A phenylalanine sits where a strand gives way to a loop in the target, a VRR-NUC domain protein from Enterococcaceae. Around it lie hydrophobic side chains from neighbouring strands and a helix, bordered by charged residues. A 67-residue minibinder was modelled with its second and third helices against this surface. All structures and effects on binding described here were computed, not measured.

Target sequence: MQIENDIENYLIRKTEMLGGLCLKFVSPGRRGVPDRIILIDGKTFFVELKRPGGFLRKDQLKMKEKFEKQGINVYVVDTKQKADVLLNITQQ

Starting binder: EEADEAANAAENKKDEGLSPETLFKRQAARLMRIVERRPGGSSKLRKTLSALERLMSITFKILKADQ

Folding the sequences together gives this model.
């Protein structure tokens, strides 16, 4: 989806401008694992990219809950504004 | 969606026959190399590598237990 690619490219660029990395993650044979790992200021977390108004599928939500119980945050980013909010939090 | 399924299918075709554990470990090593190649101070690099290693270790445990 072209709008989703815009948000993804924006997130990558903004993360790198802040000195971080936004890495692609692919889980072979498993579904529901988030698309991106962000490494910034010694923090690490997953990002699930969605079109505006998109929702996590059941497998994505279940996986997010599993990660969060282990102390790994998974954020849903479906707008450039949410990407900005997420990255601003890591600057504090 | 269809893009996620296409990427997954292409990856499976490329690495057909390898265990999910082997494929995961290869990806972890590749990601660690990407981080190691970034310019920056040694203490920030070590913190970043440690954070990635922890994330990958926890991810591996979750994916293995989900089997």
């Amino acid at each position: 989806m072209q709008i989703e690619n815009d948000i993804e490219n924006y997130l990558i660029r903004k993360t790198e401008m802040l000195g971080g990395l936004c890495l692609k993650f692919v889980s072979p044979g498993r579904r529901g694992v988030p698309d991106r790992i962000i490494l910034i200021d010694g923090k690490t977390f997953f990002v699930e990219l969605k079109r505006p108004g998109g929702f996590l599928r059941k497998d994505q939500l279940k996986m997010k809950e599993k990660f969060e119980k282990q102390g790994i945050n998974v954020y849903v980013v479906d707008t450039k504004q949410k990407a900005d909010v997420l990255l601003n939090i890591t600057q504090q | 969606e269809e893009a996620d399924e296409a990427a997954n299918a292409a990856e499976n075709k490329k690495d057909e026959g390898l265990s999910p554990e082997t494929l995961f470990k290869r990806q972890a090593a590749r990601l660690m190399r990407i981080v190691e190649r970034r310019p920056g101070g040694s203490s920030k690099l070590r913190k970043t590598l440690s954070a990635l290693e922890r994330l990958m270790s926890i991810t591996f445990k979750i994916l293995k237990a989900d089997q």

Each design was made from the best one so far, called the reference, and compared with it. Target residues are always labelled as such; all others belong to the binder.

The first design combined Q27M and L31M in helix 2. Q27 had rested on target F25 and V26, hydrogen bonding to the latter's backbone, while L31 touched target L23. Predicted affinity was far lower, and the binder could not be placed reliably. Methionine cannot reproduce the amide's hydrogen bonding, a plausible cause, although L31M may have contributed.

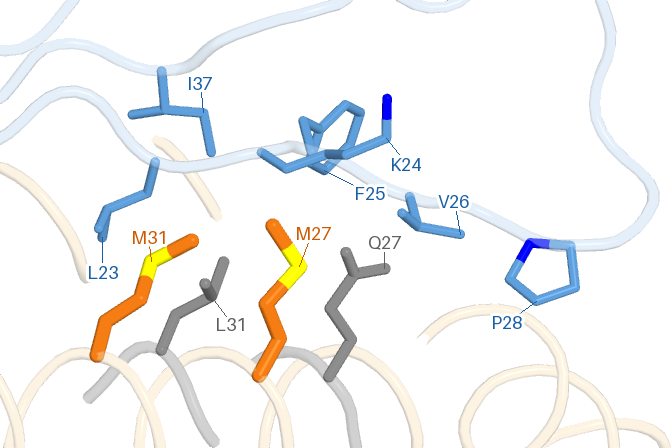
Q27M and L31M near target L23, F25 and V26, with old side chains gray, new ones orange and target residues blue. The close-ups each come from a single predicted structure, whose polar contacts are dashed; the discussion ignores those that don't recur across predictions.

Next came L52F, at a helix 3 leucine lying against target I37 and L39, and D66E, at a tail aspartate forming salt bridges with target R30 and K66. Predicted affinity was essentially unchanged, and the reference stayed. F52 additionally reached target L23, and E66 kept both bridges, suggesting that larger side chains of similar chemistry fitted without benefit.

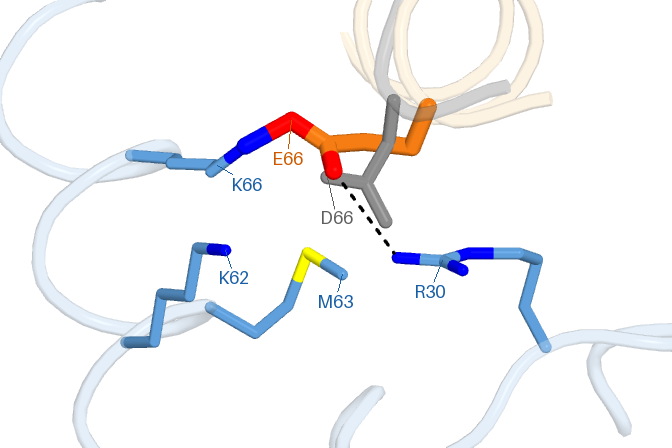
D66E beside target R30, M63 and K66.

I34E and R38A altered two helix 2 residues, of which I34 had grazed target L23 and R38 had leaned on target L21. The pair was expected to reduce affinity sharply, and no dependable pose emerged. Placing a charge beside one leucine while uncovering another probably suited this hydrophobic strand poorly.

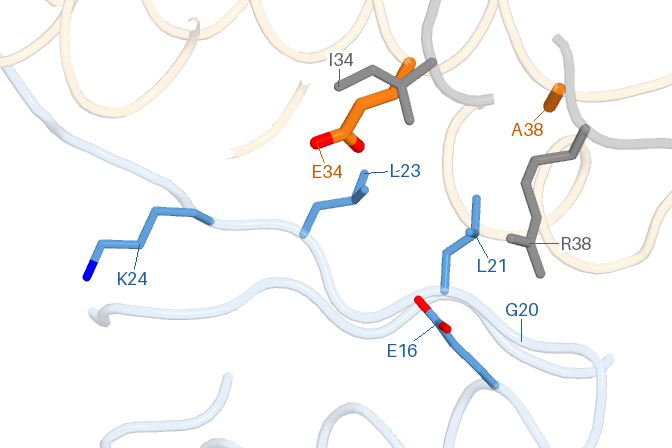
I34E and R38A, overlaid on the reference pose, near target E16, L21 and L23.

K25Q and R26K changed helix 2 residues that had no persistent contact with the target. The design was about level by the score and was not adopted. Neither new side chain engaged the target, which probably explains the indifference.

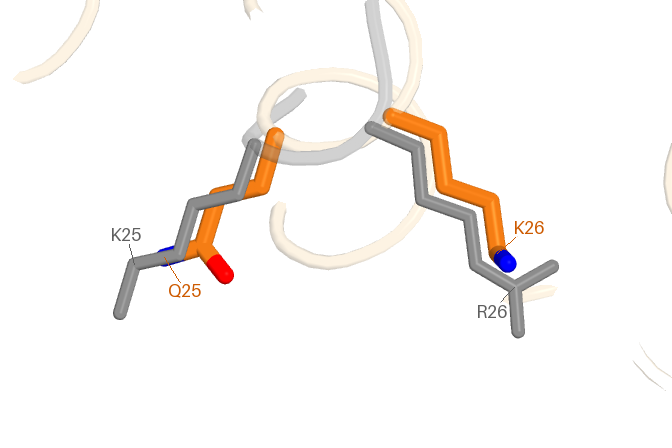
K25Q and R26K, with no target residue close enough to show.

Another design joined E1D, A51K and L63A. E1 had no regular partner, A51 touched target T44, and L63 met target R30 and M63. These changes were predicted to diminish binding greatly, leaving the binder's position uncertain. Lysine may have crowded the strand, or alanine may have left a gap beside the loop.

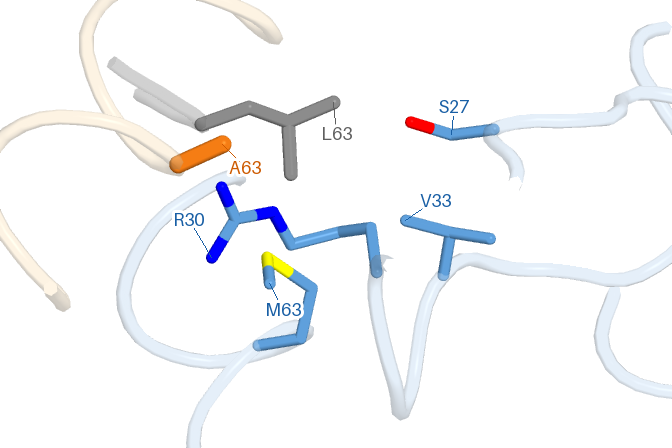
L63A among target S27, R30, V33 and M63.

E1Q and P39L replaced the first residue and a helix 2 proline, neither in steady contact with the target. This design was superior by the score and became the reference. Q1 touched target I12 and hydrogen bonded to the backbone of target C22, while L39 settled on target L21. Salt bridges also formed from E5 to target R36 and from R38 to target E16. Leucine may have both steadied the helix and added hydrophobic cover, but the two changes were not separated.

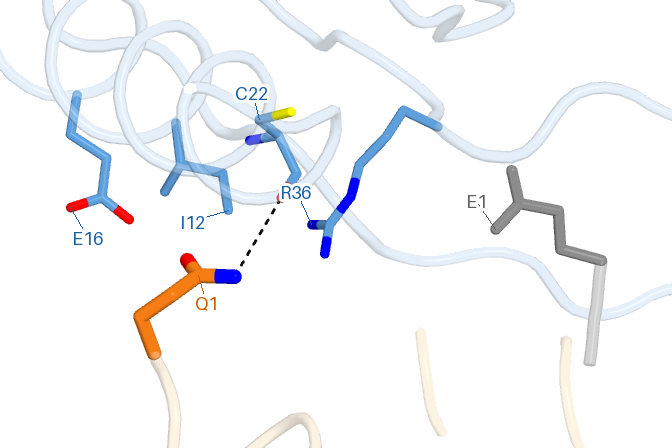
E1Q near target I12, C22 and R36, with the earlier binder overlaid on the new pose.

Q27A was then paired with I58Y. Q27 had hydrogen bonded to the backbone of target V26, and I58, in helix 3, lay against target Q70 and I72. Predicted affinity was much lower, with no trustworthy placement. Both designs that replaced Q27 had now fared alike, hinting that its hydrogen bond mattered, though each carried a second change.

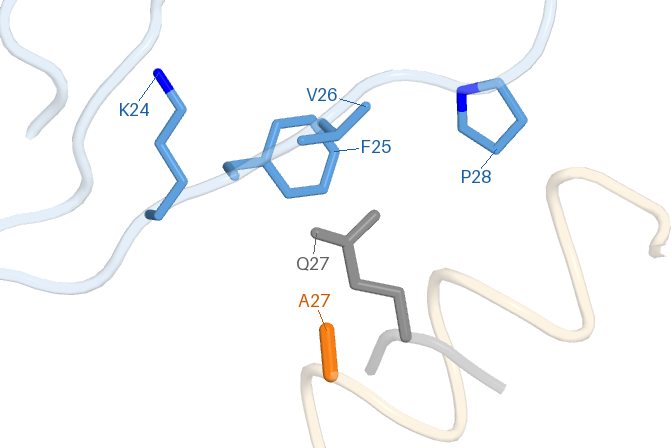
Q27A, overlaid on the reference pose, beside target F25, V26 and P28.

I34Q and I58R exchanged two isoleucines, one skimming target L23 and the other touching target Q70 and I72. Together they were expected to enhance affinity, and both were carried forward. Q34 lay against target L23, while R58 kept the contact with target I72 and hydrogen bonded to the backbone of target Q70. The Q1 contacts and the E5 bridge disappeared. Long side chains with polar tips may suit these edge positions because they can pack while reaching water or backbone.

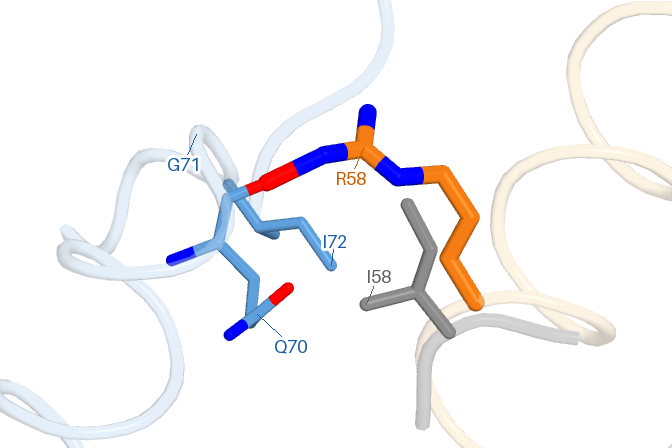
I58R beside target Q70, G71 and I72.

R58A removed that arginine, and I62F enlarged a helix 3 residue that had met target F67 and Q70. The result was far inferior by the score. F62 added target M63 and K66 to its contacts, but A58 lost the hydrogen bond and scarcely reached target I72. The ring apparently failed to compensate, or was itself a poor fit.

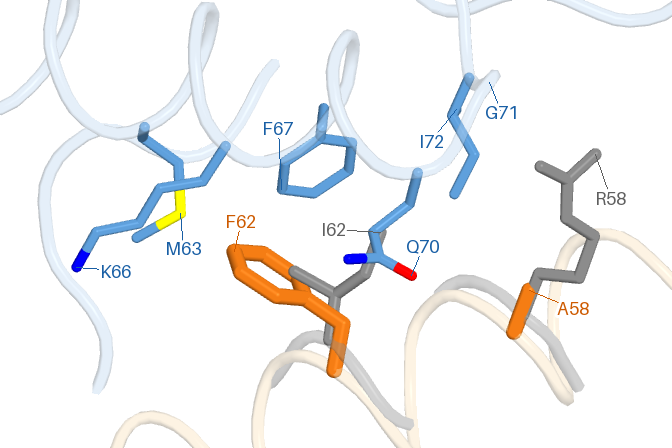
R58A and I62F facing target M63, K66, F67, Q70 and I72.

L39R and R58V changed the leucine on target L21 and the arginine at target Q70 and I72. Predicted affinity was lower. R39 still touched target L21 and hydrogen bonded to the backbone of target G19 and G20, while K44 lost its bond to target G19. V58 packed but made no hydrogen bond, so the losses may have outweighed the gains.

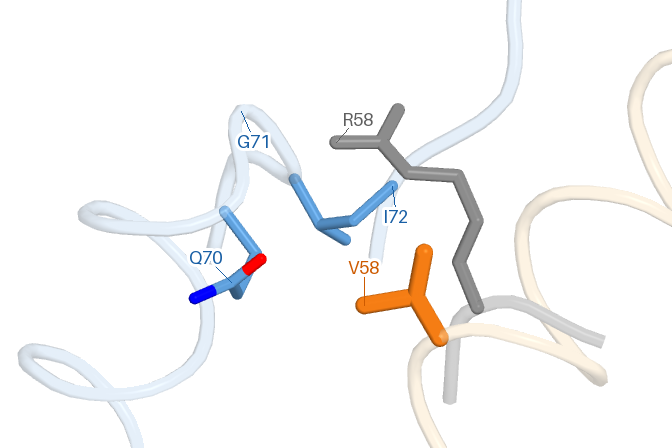
R58V next to target Q70, G71 and I72.

R38L, L55V and D66V came together. R38 had bridged to target E16 and covered target L21; L55, in helix 3, sat among target I37, T44, F46 and I72; and D66 paired with target R30 and K66. The combination was predicted to diminish binding severely. Those salt bridges vanished, and V55 no longer reached target I37. Lost charge pairing and shallower packing were both plausible causes.

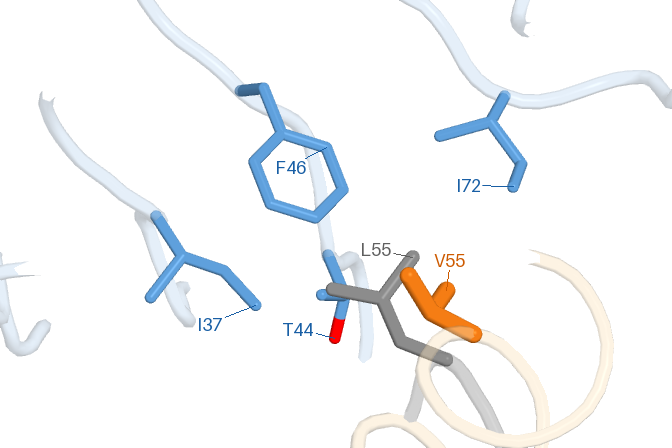
L55V among target I37, T44, F46 and I72.

L39V and L52V shortened leucines that had touched target L21 and target L39, respectively. A large reduction in affinity was expected. Both valines kept those partners, so the contacts did not explain the result. Valine's weaker preference for helices is one possibility.

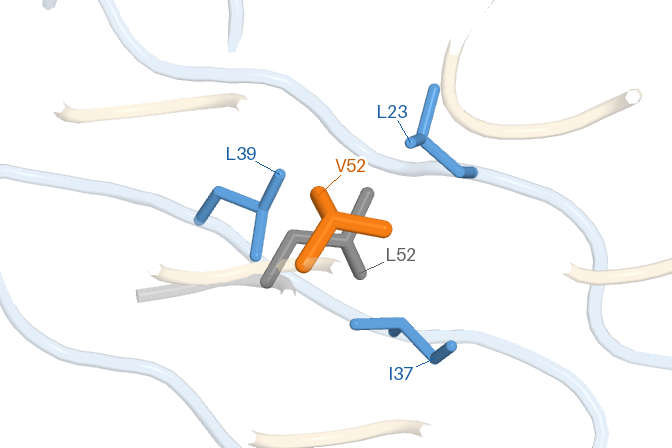
L52V facing target L23, I37 and L39.

R38K and L55A revisited the arginine at target E16 and L21 and the leucine amid target I37, T44, F46 and I72. This design was inferior by the score. K38 preserved both interactions, whereas A55 retained only target T44. That pointed to lost hydrophobic filling, without excluding a cost from lysine.

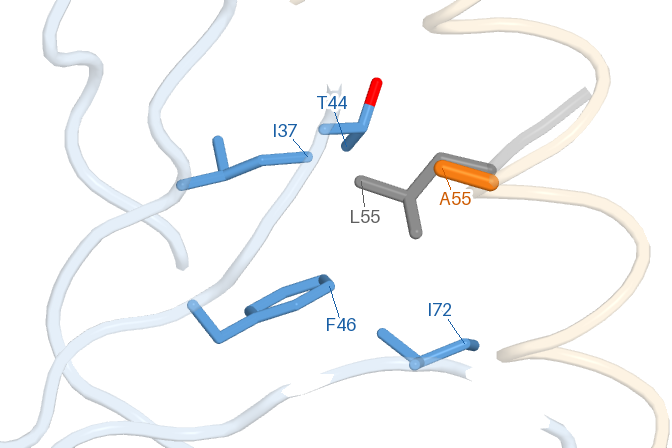
L55A with target I37, T44, F46 and I72.

L23R, K44N and L63F spanned both contacting helices. L23 had brushed target P28, K44 had hydrogen bonded to the backbone of target G19, and L63 had touched target M63. The changes were predicted to boost binding, and all three entered the reference. R23 rested on target P28, N44 had no lasting contact, and F63 nestled among target P28, R30, V33 and F67. Elsewhere, E5 regained its bridge, and the R58 hydrogen bond moved to the backbone of target G71. The ring plausibly filled the space between the target's loop and helix, although its contribution was not isolated.

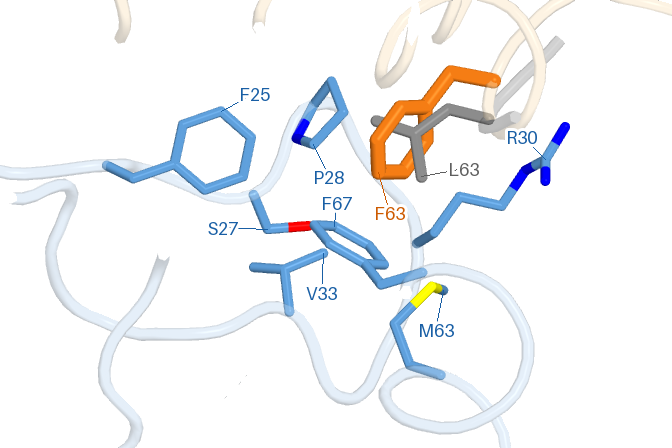
L63F among target P28, R30, V33, M63 and F67.

R23M, F24Q and K47Q followed. R23 had contacted target P28, F24 lay on target F25 and P28, and K47 touched target G42 and formed a salt bridge with target D41. Predicted affinity was far lower. The binder shifted, and none of the new side chains held a steady contact. Losing both the packing on the loop and a charge pair probably loosened the pose.

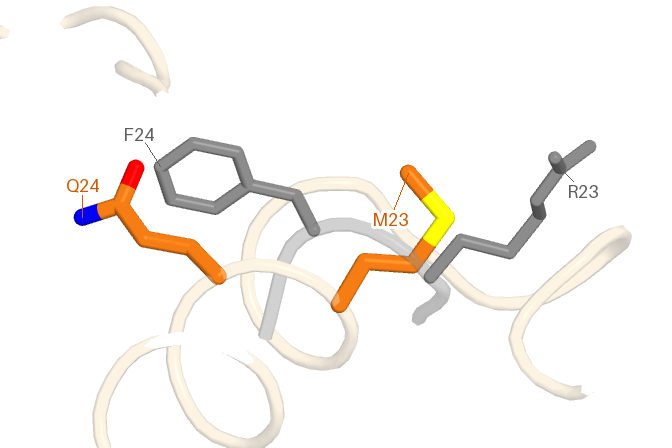
R23M and F24Q, with the earlier binder overlaid on the new pose and no target residue close enough to show.

R58E and F63Y changed the arginine at target G71 and I72 and the ring among target P28, R30, V33 and F67. They were expected to reduce affinity. E58 stayed on target I72 and hydrogen bonded to target Q70. Y63 made hydrogen bonds with target S27 and R30 but left target V33 and F67. Its hydroxyl may have drawn the ring from its hydrophobic partners, though the charge reversal could also have been responsible.

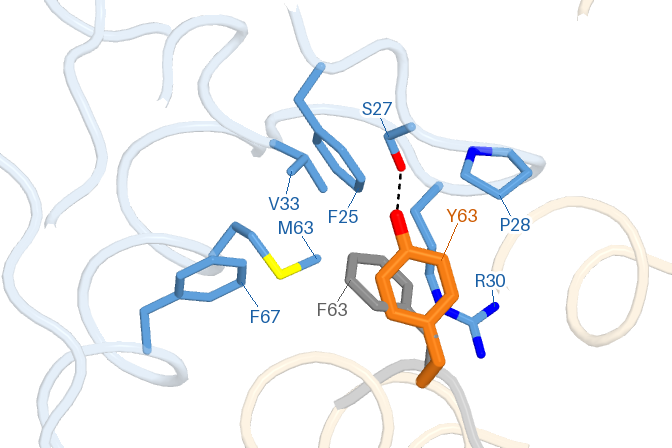
F63Y near target S27, P28, R30, V33 and F67.

The best design overall carried E1Q, L23R, I34Q, P39L, K44N, I58R and L63F. It was far superior to the start by the score, and its interface was predicted with confidence.

Final binder: QEADEAANAAENKKDEGLSPETRFKRQAARLMRQVERRLGGSSNLRKTLSALERLMSRTFKIFKADQ

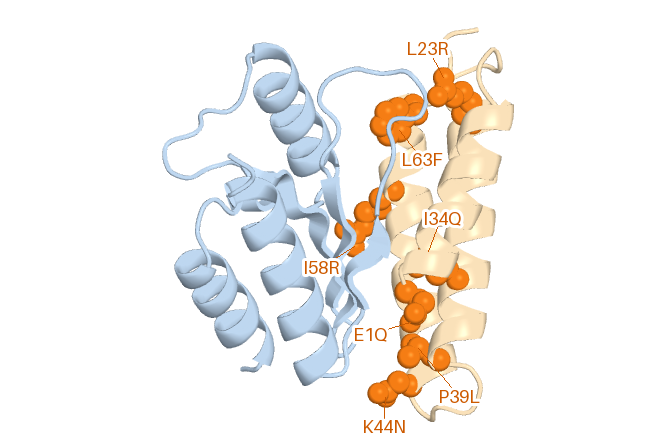
The final complex, with the target pale blue, the binder pale orange and side chains that differ from the start as orange spheres.

The predictions favored two helices laying hydrophobic side chains across the target's strands: L31 on target L23, V35 and L39 on target L21, L52 on target L39, and L55 on target F46 and I72. T59 and I62 covered target F67. At the loop beginning with target F25, the preferred binder offered aromatic F24, an amide at Q27 to bond with the backbone, and phenylalanine at position 63. Around the rim it used long polar or positive side chains: R23, Q34, R38 near target E16, K47 near target D41, and R58 against the target's backbone.

The predictions disfavored designs that shortened the leucines at 39, 52 or 55, replaced F24, Q27 or R58, stripped salt bridges, added charge at 34 or 51, or put alanine or tyrosine at 63. Because every design combined changes, each of these single-position preferences remains an inference.